# Mutating a nanobody against a Deinococcus helix-turn-helix protein

The starting design is a 120-residue nanobody (VHH) that rests all three CDR loops on its target, a helix-turn-helix domain-containing protein from Deinococcus. Every structure and binding outcome here is a prediction from modeled complexes, not a measurement.

Target sequence: MKTFRPAPEDAPVMLRPSQIVKRYSLPRDRVYRAISSGELPAYDAGSPARPAFLIREAHVEAWLESLRVAPTAPRGNK

Starting design: DVQLVESGGGLVQPGGSLRLSCAASGDILSFPQMGWYRQAPGKQRELVATITGIGRTYYADSVKGRFTISRDNAKNTVYLQMNSLRPEDTAVYYCNALDPGDDDGGEDYWGQGTLVTVSS

Predicted starting complex, target first:
Amino acid sequence: MKTFRPAPEDAPVMLRPSQIVKRYSLPRDRVYRAISSGELPAYDAGSPARPAFLIREAHVEAWLESLRVAPTAPRGNK
Amino acid sequence: DVQLVESGGGLVQPGGSLRLSCAASGDILSFPQMGWYRQAPGKQRELVATITGIGRTYYADSVKGRFTISRDNAKNTVYLQMNSLRPEDTAVYYCNALDPGDDDGGEDYWGQGTLVTVSS
Repeated sequence: MKTFRPAPEDAPVMLRPSQIVKRYSLPRDRVYRAISSGELPAYDAGSPARPAFLIREAHVEAWLESLRVAPTAPRGNK
Repeated sequence: DVQLVESGGGLVQPGGSLRLSCAASGDILSFPQMGWYRQAPGKQRELVATITGIGRTYYADSVKGRFTISRDNAKNTVYLQMNSLRPEDTAVYYCNALDPGDDDGGEDYWGQGTLVTVSS
């Protein structure tokens, strides 16, 4: 990995599953399950015998928002 | 830990069919790929078929058109349907699952194998 130097424009960010796990502190199994179930759209840039999944960062953020647990409101809100 | 248990092997005549099953103790959706390998006596283990977590399949040339890999997520099981069997398909068949590891490389899990014998 090069020394960090952001591009002058917003470049498309593609993440590998290991980067998603590390960046978002997610369980590895949960990330792969989301890919396999279709919750998290992915590309496969791998060989026929060995996959290499790539995910758009925007899709990770949308998927995480879909998992948000809203605060529980009291019953009978006045 | 993940355990893989193969079943469905046996003796079959040439031209016959068998369906192998691989039951996983872990969630098969969590593996980037599962597959089948085989090893005939005196030969190296060879890849037969794979299926990725997103459902893409691969087949060795020697089995294309005769074998079909599939999965049933509800039963947590991967199958190998073997049709038009030939004596050269005789081997121990092993189920395999890729564990992606920390850098998406990872290691393999293996079952103990199920014997398929194709003989007149």

Numbering runs sequentially along each chain, not by an antibody scheme. The binder's CDR1 lies against helical target residues, including Tyr32, Arg33 and Ser36. CDR2 reaches the target's Ile35, Asp44, Pro48 and Phe53, while the acidic CDR3 meets its Arg16, Arg28 and Arg50.

Each round mutates the binder and compares it with the baseline, the best design so far.

## Round 1: Pro32→Trp and Gly106→Leu

Pro32 in CDR1 packs against target Tyr32, while Gly106 in CDR3 has no steady contact. Is this pair an upgrade or a downgrade?

Neither; the prediction is a sideways move, so the baseline stays. Leu106 gains the target's Arg50 and Pro51, but Trp32 finds no lasting partner, the pose shifts, and binder Asp27 and Leu29 release target Arg33. Gains and losses may cancel.

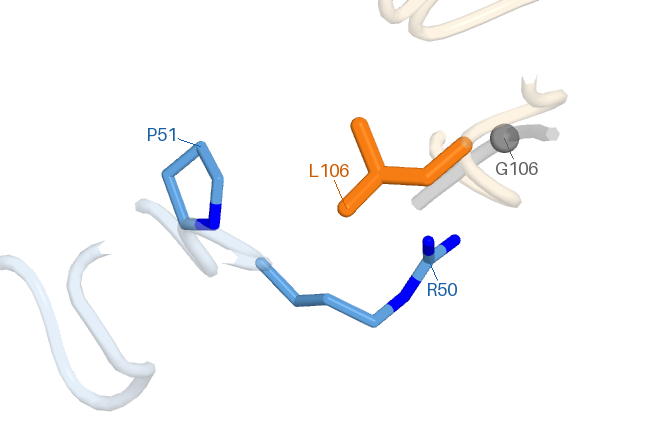
Gly106→Leu by target Arg50 and Pro51, with the old binder laid onto the new pose, the old side chain gray, the new one orange and target residues blue. Here and below, any dashes link polar atoms that lie close in one sampled model; a bond that most other predictions lack is treated as absent in the text.

## Round 2: Ser30→Phe

Ser30 in CDR1 rests against target Asp29. How does phenylalanine compare?

It probably underperforms the baseline. The ring touches target Arg28 as well as Asp29, but may be too bulky for this charged patch.

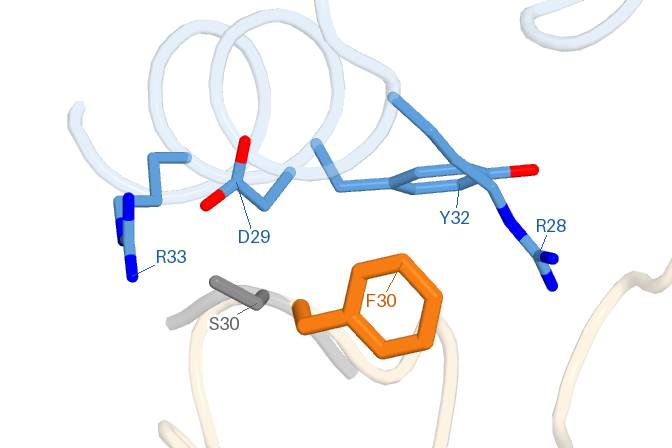
Ser30→Phe near target Arg28, Asp29, Tyr32 and Arg33.

## Round 3: Ser30→Pro

Proline replaces the same serine beside target Asp29. Does binding go up, down or stay flat?

Down, and sharply, in the prediction. No reliable pose emerges. Proline restricts the backbone and removes its amide hydrogen, which may distort CDR1.

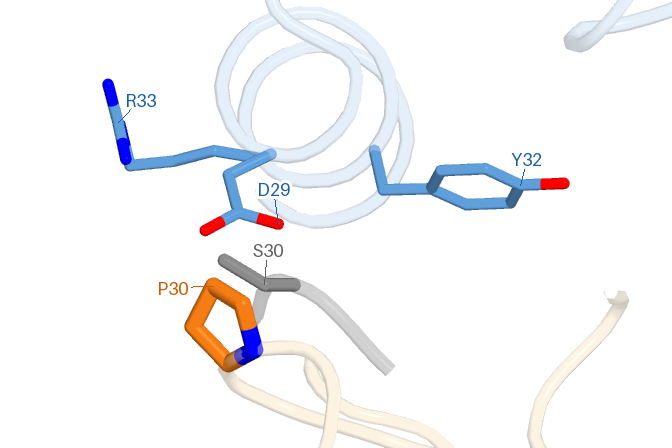
Ser30→Pro near target Asp29, Tyr32 and Arg33.

## Round 4: Asp104→Glu

Asp104 in CDR3 forms a salt bridge with target Arg16 and hydrogen bonds with Ser18 and Tyr32. Is lengthening it beneficial?

No, it is predicted to be inconsequential, and Asp104 stays. Glutamate keeps none of those contacts steadily, suggesting that this polar network contributes less than it appears to.

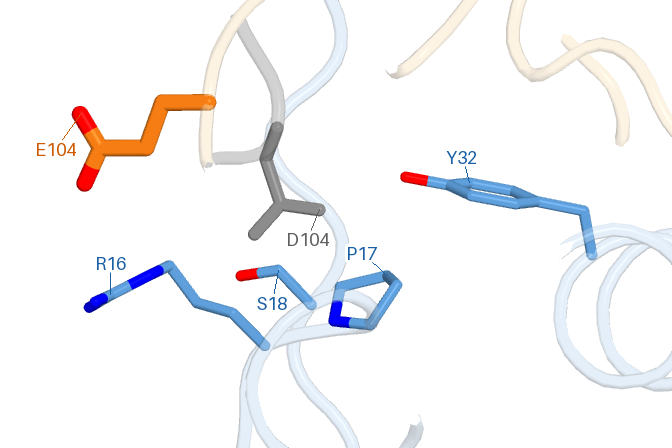
Asp104→Glu near target Arg16, Pro17, Ser18 and Tyr32.

## Round 5: Gly105→Leu

The backbone of Gly105 in CDR3 hydrogen-bonds to target Arg50. Is leucine an upgrade or a downgrade?

Neither, in the model, so glycine remains. Leu105 only grazes Arg50; apparently the lost bond costs little and the side chain adds little.

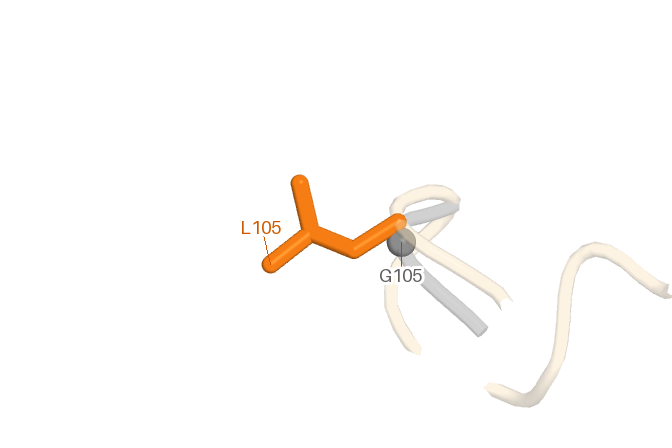
Gly105→Leu, with no target residue near enough to draw.

## Round 6: Leu29→Asp and Asp104→Trp

Leu29 in CDR1 lies against target Arg33 and Ser36, its backbone bonded to Ser36. Asp104 engages target Arg16, Ser18 and Tyr32. How does replacing both compare with the baseline?

It probably underperforms, and the model settles on no trustworthy pose. Losing leucine's nonpolar surface or crowding CDR3 with tryptophan could each be responsible.

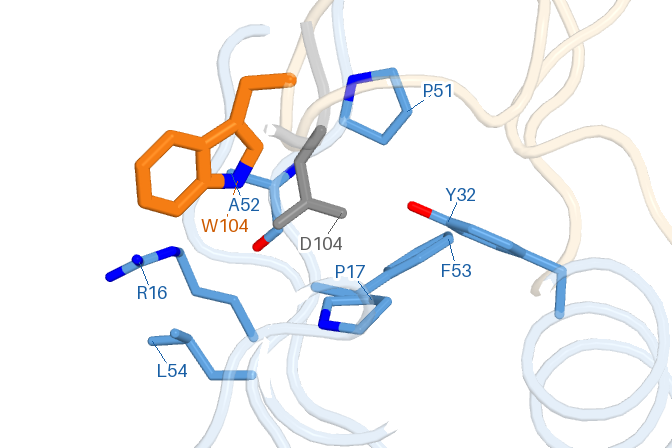
Asp104→Trp, with the variant laid onto the earlier pose near target Arg16, Pro17, Tyr32 and Phe53.

## Round 7: Ser30→Ile

Isoleucine takes the place of the serine touching target Asp29. Up, down or flat?

Up, by prediction, and Ile30 enters the baseline. Its partner is still Asp29, so the contacts do not explain the gain. A compact branched side chain may support the loop without phenylalanine's bulk or proline's backbone constraint.

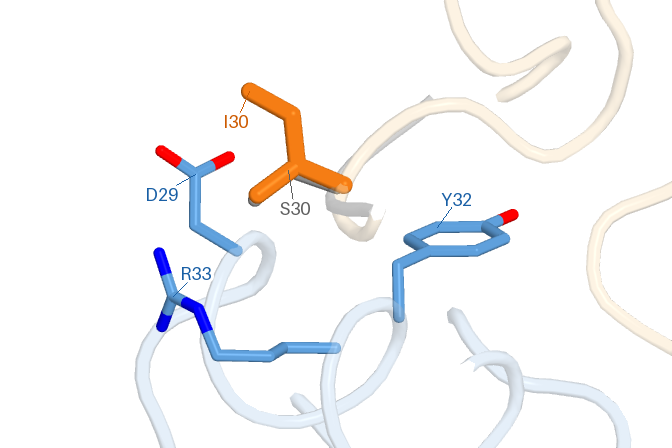
Ser30→Ile near target Asp29, Tyr32 and Arg33.

## Round 8: Gly106→Leu

Gly106 has no steady target partner. Is leucine beneficial here by itself?

Yes, the predicted benefit is large, and Leu106 is carried forward. It packs against target Pro51 and makes a backbone hydrogen bond to Arg50. Binder Gln33, Pro100 and Asp104 also gain contacts. Leucine suits proline's nonpolar ring and may steady CDR3, a benefit that Trp32 probably masked in round 1.

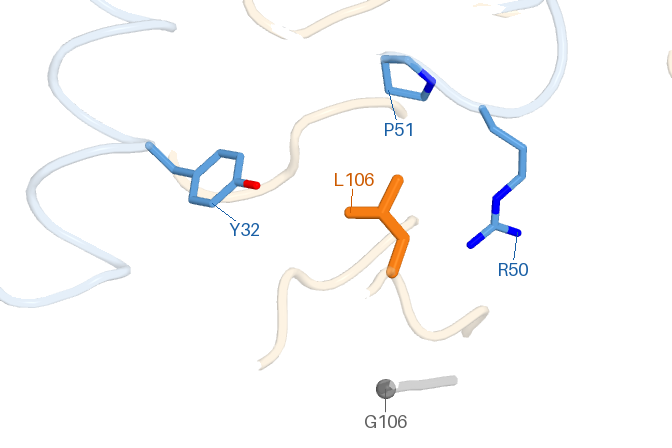
Gly106→Leu by target Tyr32, Arg50 and Pro51, with the old binder laid onto the new pose.

## Round 9: Pro32→Trp and Gly101→Leu

Pro32 now touches target Tyr32 and Phe53, while Gly101 in CDR3 brushes Arg28. Is enlarging both an upgrade or a downgrade?

A large predicted downgrade. Leu101 settles among the target's Pro17, Arg28, Val31, Tyr32 and Phe53, but Trp32 has no steady partner. The pose shifts, and CDR1 loses links to target Arg33 and Ser36, probably outweighing the new packing.

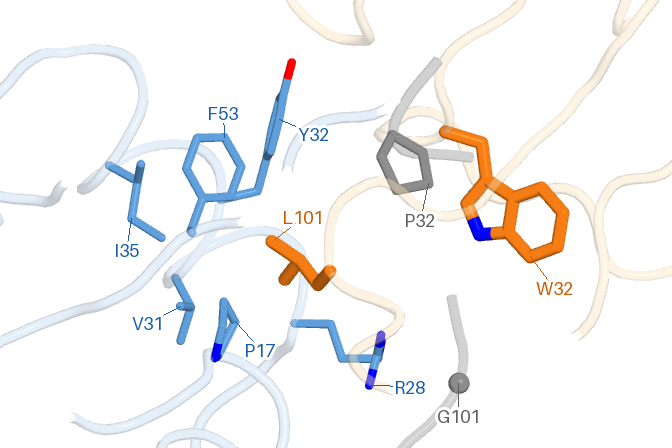
Gly101→Leu and Pro32→Trp by target Pro17, Arg28, Tyr32 and Phe53, with the old binder laid onto the new pose.

## Round 10: Leu29→Ile and Phe31→Ile

Leu29 holds target Arg33 and Ser36, and Phe31, also in CDR1, only skims Ser36. How do two isoleucines compare?

They probably fall far below the baseline. Ile29 lies against target Arg28 and Asp29 instead, Ile31 has no stable contact, and binder Asp27 loses its salt bridge to Arg33. Three consecutive β-branched residues may reshape the loop, though neither mutation can be singled out.

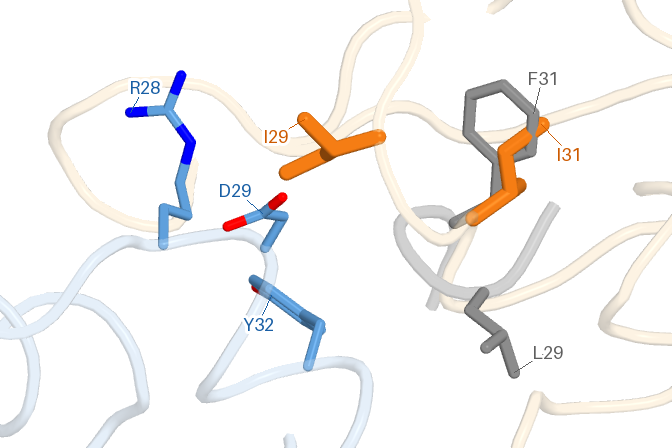
Leu29→Ile and Phe31→Ile by target Arg28, Asp29 and Tyr32, with the old binder laid onto the new pose.

## Round 11: Phe31→Pro and Ile54→Leu

Phe31 grazes target Ser36, and Ile54 in CDR2 rests on target Phe53. Does this pair send binding up, down or leave it flat?

Far down, in the prediction, with no dependable pose. Proline may again disturb CDR1, but leucine's different shape could also matter.

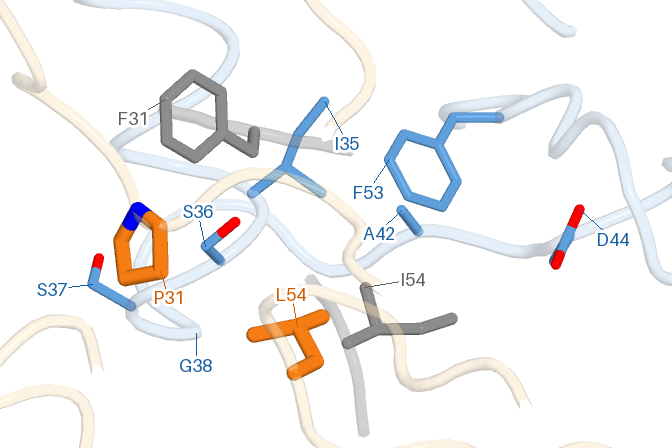
Ile54→Leu and Phe31→Pro, with the variant laid onto the earlier pose near target Ile35, Ser36 and Phe53.

## Round 12: Gly101→Leu

Gly101 makes only glancing contact with target Arg28. Is leucine alone beneficial?

No, its predicted effect is negligible, and glycine stays. Leu101 also just brushes Arg28, although binder Arg56 gains a salt bridge to target Asp44. Leucine's extensive packing in round 9 apparently depended on the shifted pose.

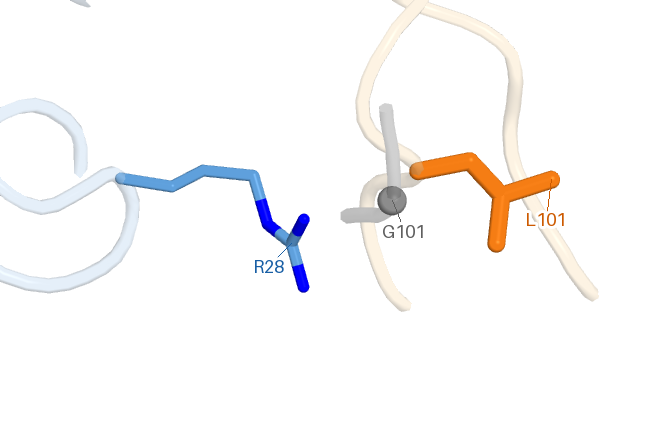
Gly101→Leu beside target Arg28.

## Round 13: Gly101→Ala and Asp108→Tyr

Gly101 sits at the edge of target Arg28, while Asp108 in CDR3 now forms a salt bridge with Arg50. Upgrade or downgrade?

A predicted downgrade. Ala101 still only skims Arg28, and Tyr108 trades the salt bridge for a hydrogen bond to the backbone of target Ala49. Since position 101 tolerates leucine, the lost charge is the likelier cause.

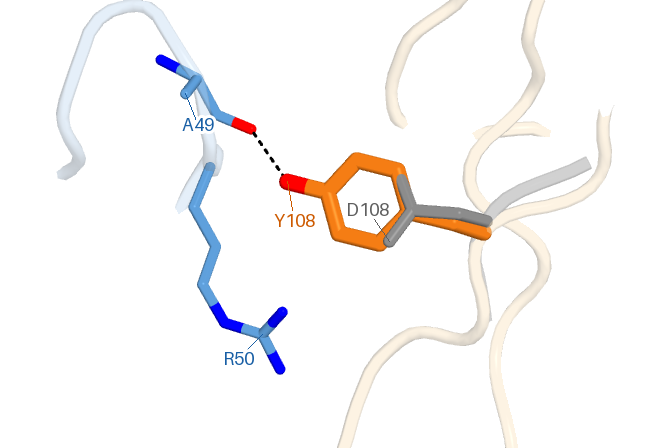
Asp108→Tyr near target Ala49 and Arg50.

## Round 14: Pro32→Trp

Pro32 lies against target Tyr32 and Phe53. How does tryptophan alone compare?

It probably underperforms by a wide margin. Trp32 finds no steady contact, binder Asp27 and Leu29 release target Arg33, and Leu29 loses its bond to Ser36. With this baseline's surrounding residues, the large ring seems to displace CDR1.

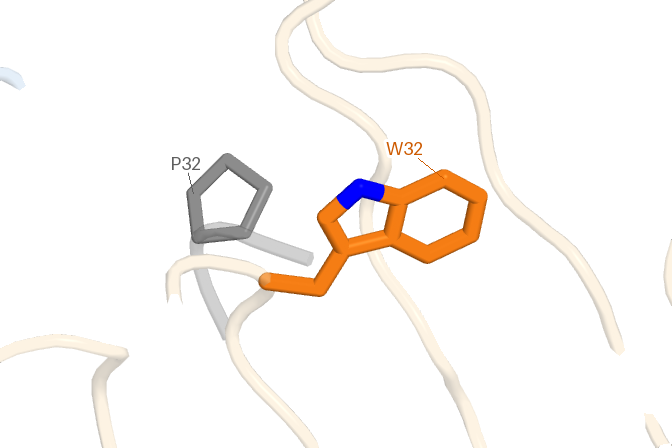
Pro32→Trp, with the old binder laid onto the new pose and no target residue near enough to draw.

## Round 15: Gly53→Trp

Gly53 in CDR2 lightly touches target Ser36 and Phe53. With tryptophan, is binding up, down or flat?

Steeply down, according to the model. Trp53 covers the target's Pro17, Tyr32, Ile35, Ser36 and Phe53, yet binder Leu29 loses Arg33 and Ser36, and Ile30 loses Asp29. Reaching this largely nonpolar patch from CDR2 seems to unseat CDR1.

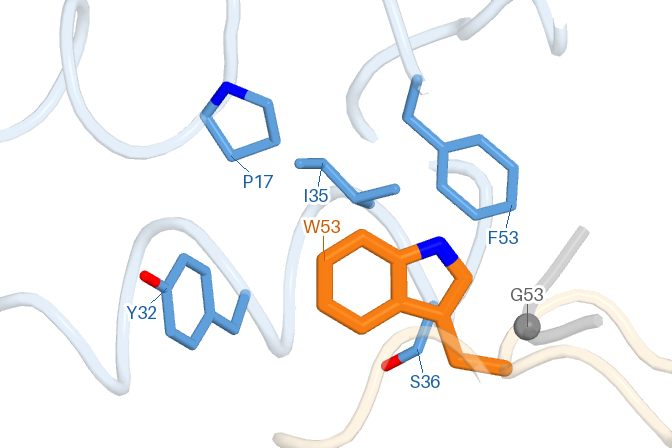
Gly53→Trp among target Pro17, Tyr32, Ile35, Ser36 and Phe53.

## Round 16: Gly101→Ser

Gly101 scarcely meets target Arg28. Is a small polar side chain beneficial?

No, it is expected to make little difference, and the baseline stands. Serine grazes Arg28 just as leucine does, suggesting that side chains here have little to engage in this pose.

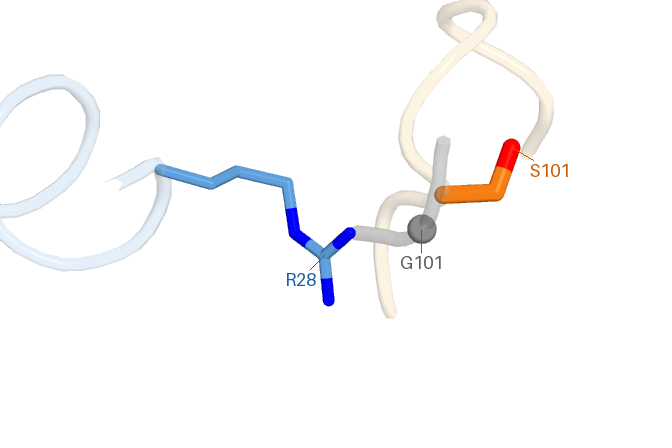
Gly101→Ser beside target Arg28.

## Round 17: Arg56→Asn and Pro100→Asp

Arg56 in CDR2 hydrogen-bonds to the backbone of target Asp44. Pro100 in CDR3 rests on target Tyr32 and bonds to Arg28 through its backbone. Upgrade or downgrade?

A severe predicted downgrade. Asn56 hardly reaches Asp44. Asp100 keeps proline's contacts and adds a hydrogen bond to Tyr32, but binder Asp104 loses its hold on target Arg16. Either arginine's reach and charge or proline's rigidity may be missed.

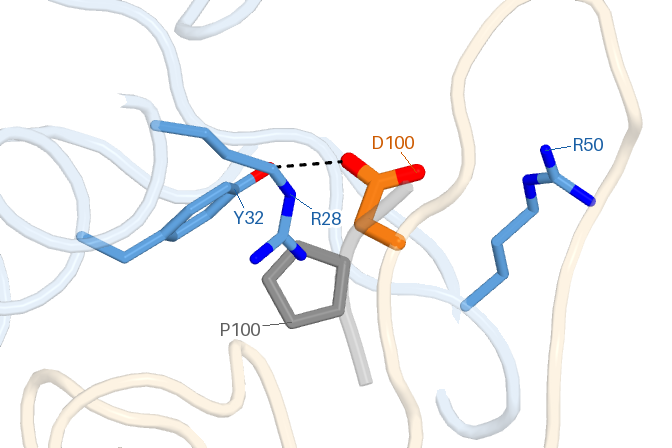
Pro100→Asp near target Arg28, Tyr32 and Arg50.

## Round 18: Pro32→Trp and Asp99→Leu

Pro32 touches target Tyr32 and Phe53. Asp99 in CDR3, originally paired with target Arg28, has no steady contact in this baseline. How does the double mutant compare?

It probably outperforms the baseline, and both mutations are kept. Trp32 now nestles against the target's Pro17, Tyr32, Ile35, Ser36 and Phe53 and hydrogen-bonds to the Tyr32 backbone. Binder Phe31 and Ile54 gain backbone bonds to Ser36, while Leu29 trades Arg33 for Ser37.

Leu99 has no steady target contact, yet it is the only difference from round 14. It may reshape the binder's loops so that tryptophan fits, though its effect alone is untested.

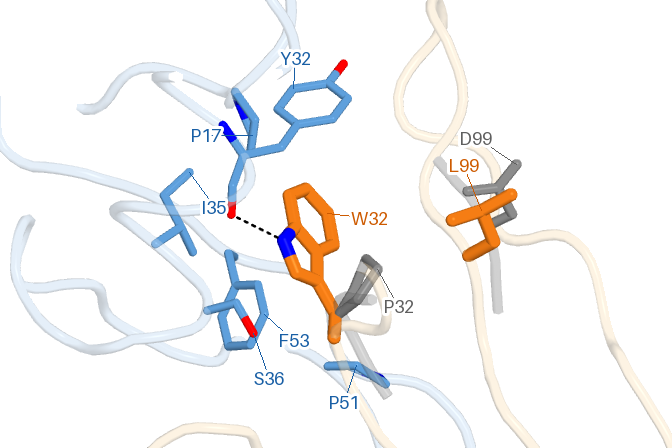
Pro32→Trp and Asp99→Leu near target Pro17, Tyr32, Ile35, Ser36 and Phe53.

## Round 19: Asp108→Leu

Asp108 pairs with target Arg50. Does leucine take binding up, down or leave it flat?

Well down, in the prediction. Leu108 makes no lasting contact, and binder Phe31 and Trp32 lose their hydrogen bonds to target Ser36 and Tyr32. As round 13 suggests, this salt bridge probably helps position the whole binder.

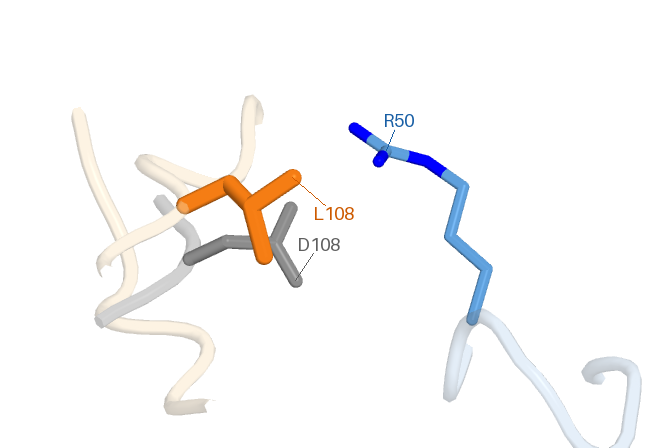
Asp108→Leu beside target Arg50.

## What the predictions favor

The best design comes from round 18 and carries Ser30→Ile, Pro32→Trp, Asp99→Leu and Gly106→Leu. It is predicted to bind far better than the start, with a confidently modeled interface.

Final design: DVQLVESGGGLVQPGGSLRLSCAASGDILIFWQMGWYRQAPGKQRELVATITGIGRTYYADSVKGRFTISRDNAKNTVYLQMNSLRPEDTAVYYCNALLPGDDDGLEDYWGQGTLVTVSS

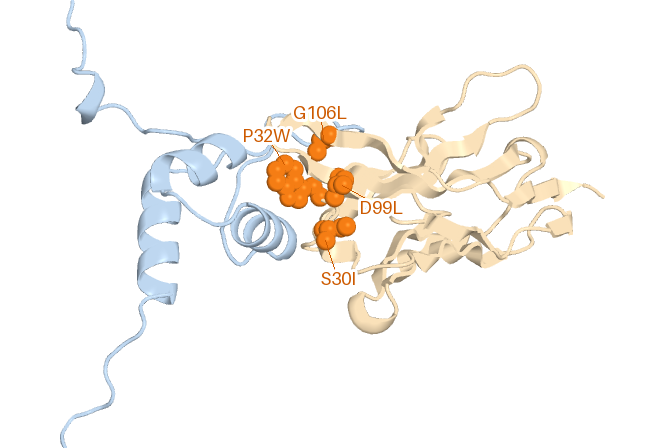
The whole final complex, with the target pale blue, the binder pale orange and side chains that differ from the start as orange spheres.

The predictions favor a large aromatic residue on the target patch of Pro17, Tyr32, Ile35, Ser36 and Phe53, supplied by binder Trp32 in the company of Leu99. They also favor leucine at binder position 106, against target Arg50 and Pro51, and isoleucine at 30, whose role may be to shape CDR1.

Around that packing, the best-supported charge pair is binder Asp108 with target Arg50. The final model also pairs binder Asp27, Arg56 and Asp102 with target Arg33, Asp44 and Arg28, respectively, and anchors the backbones of binder Leu29, Phe31 and Ile54 to target Ser36. Binder positions 101, 104 and 105 tolerate the single mutations tried.

The predictions disfavor phenylalanine or proline at binder position 30, tryptophan at 53, tryptophan at 32 while Asp99 remains, and loss of the acid at 108. Above all, added bulk appears to pay only when CDR1 stays seated on the target helix.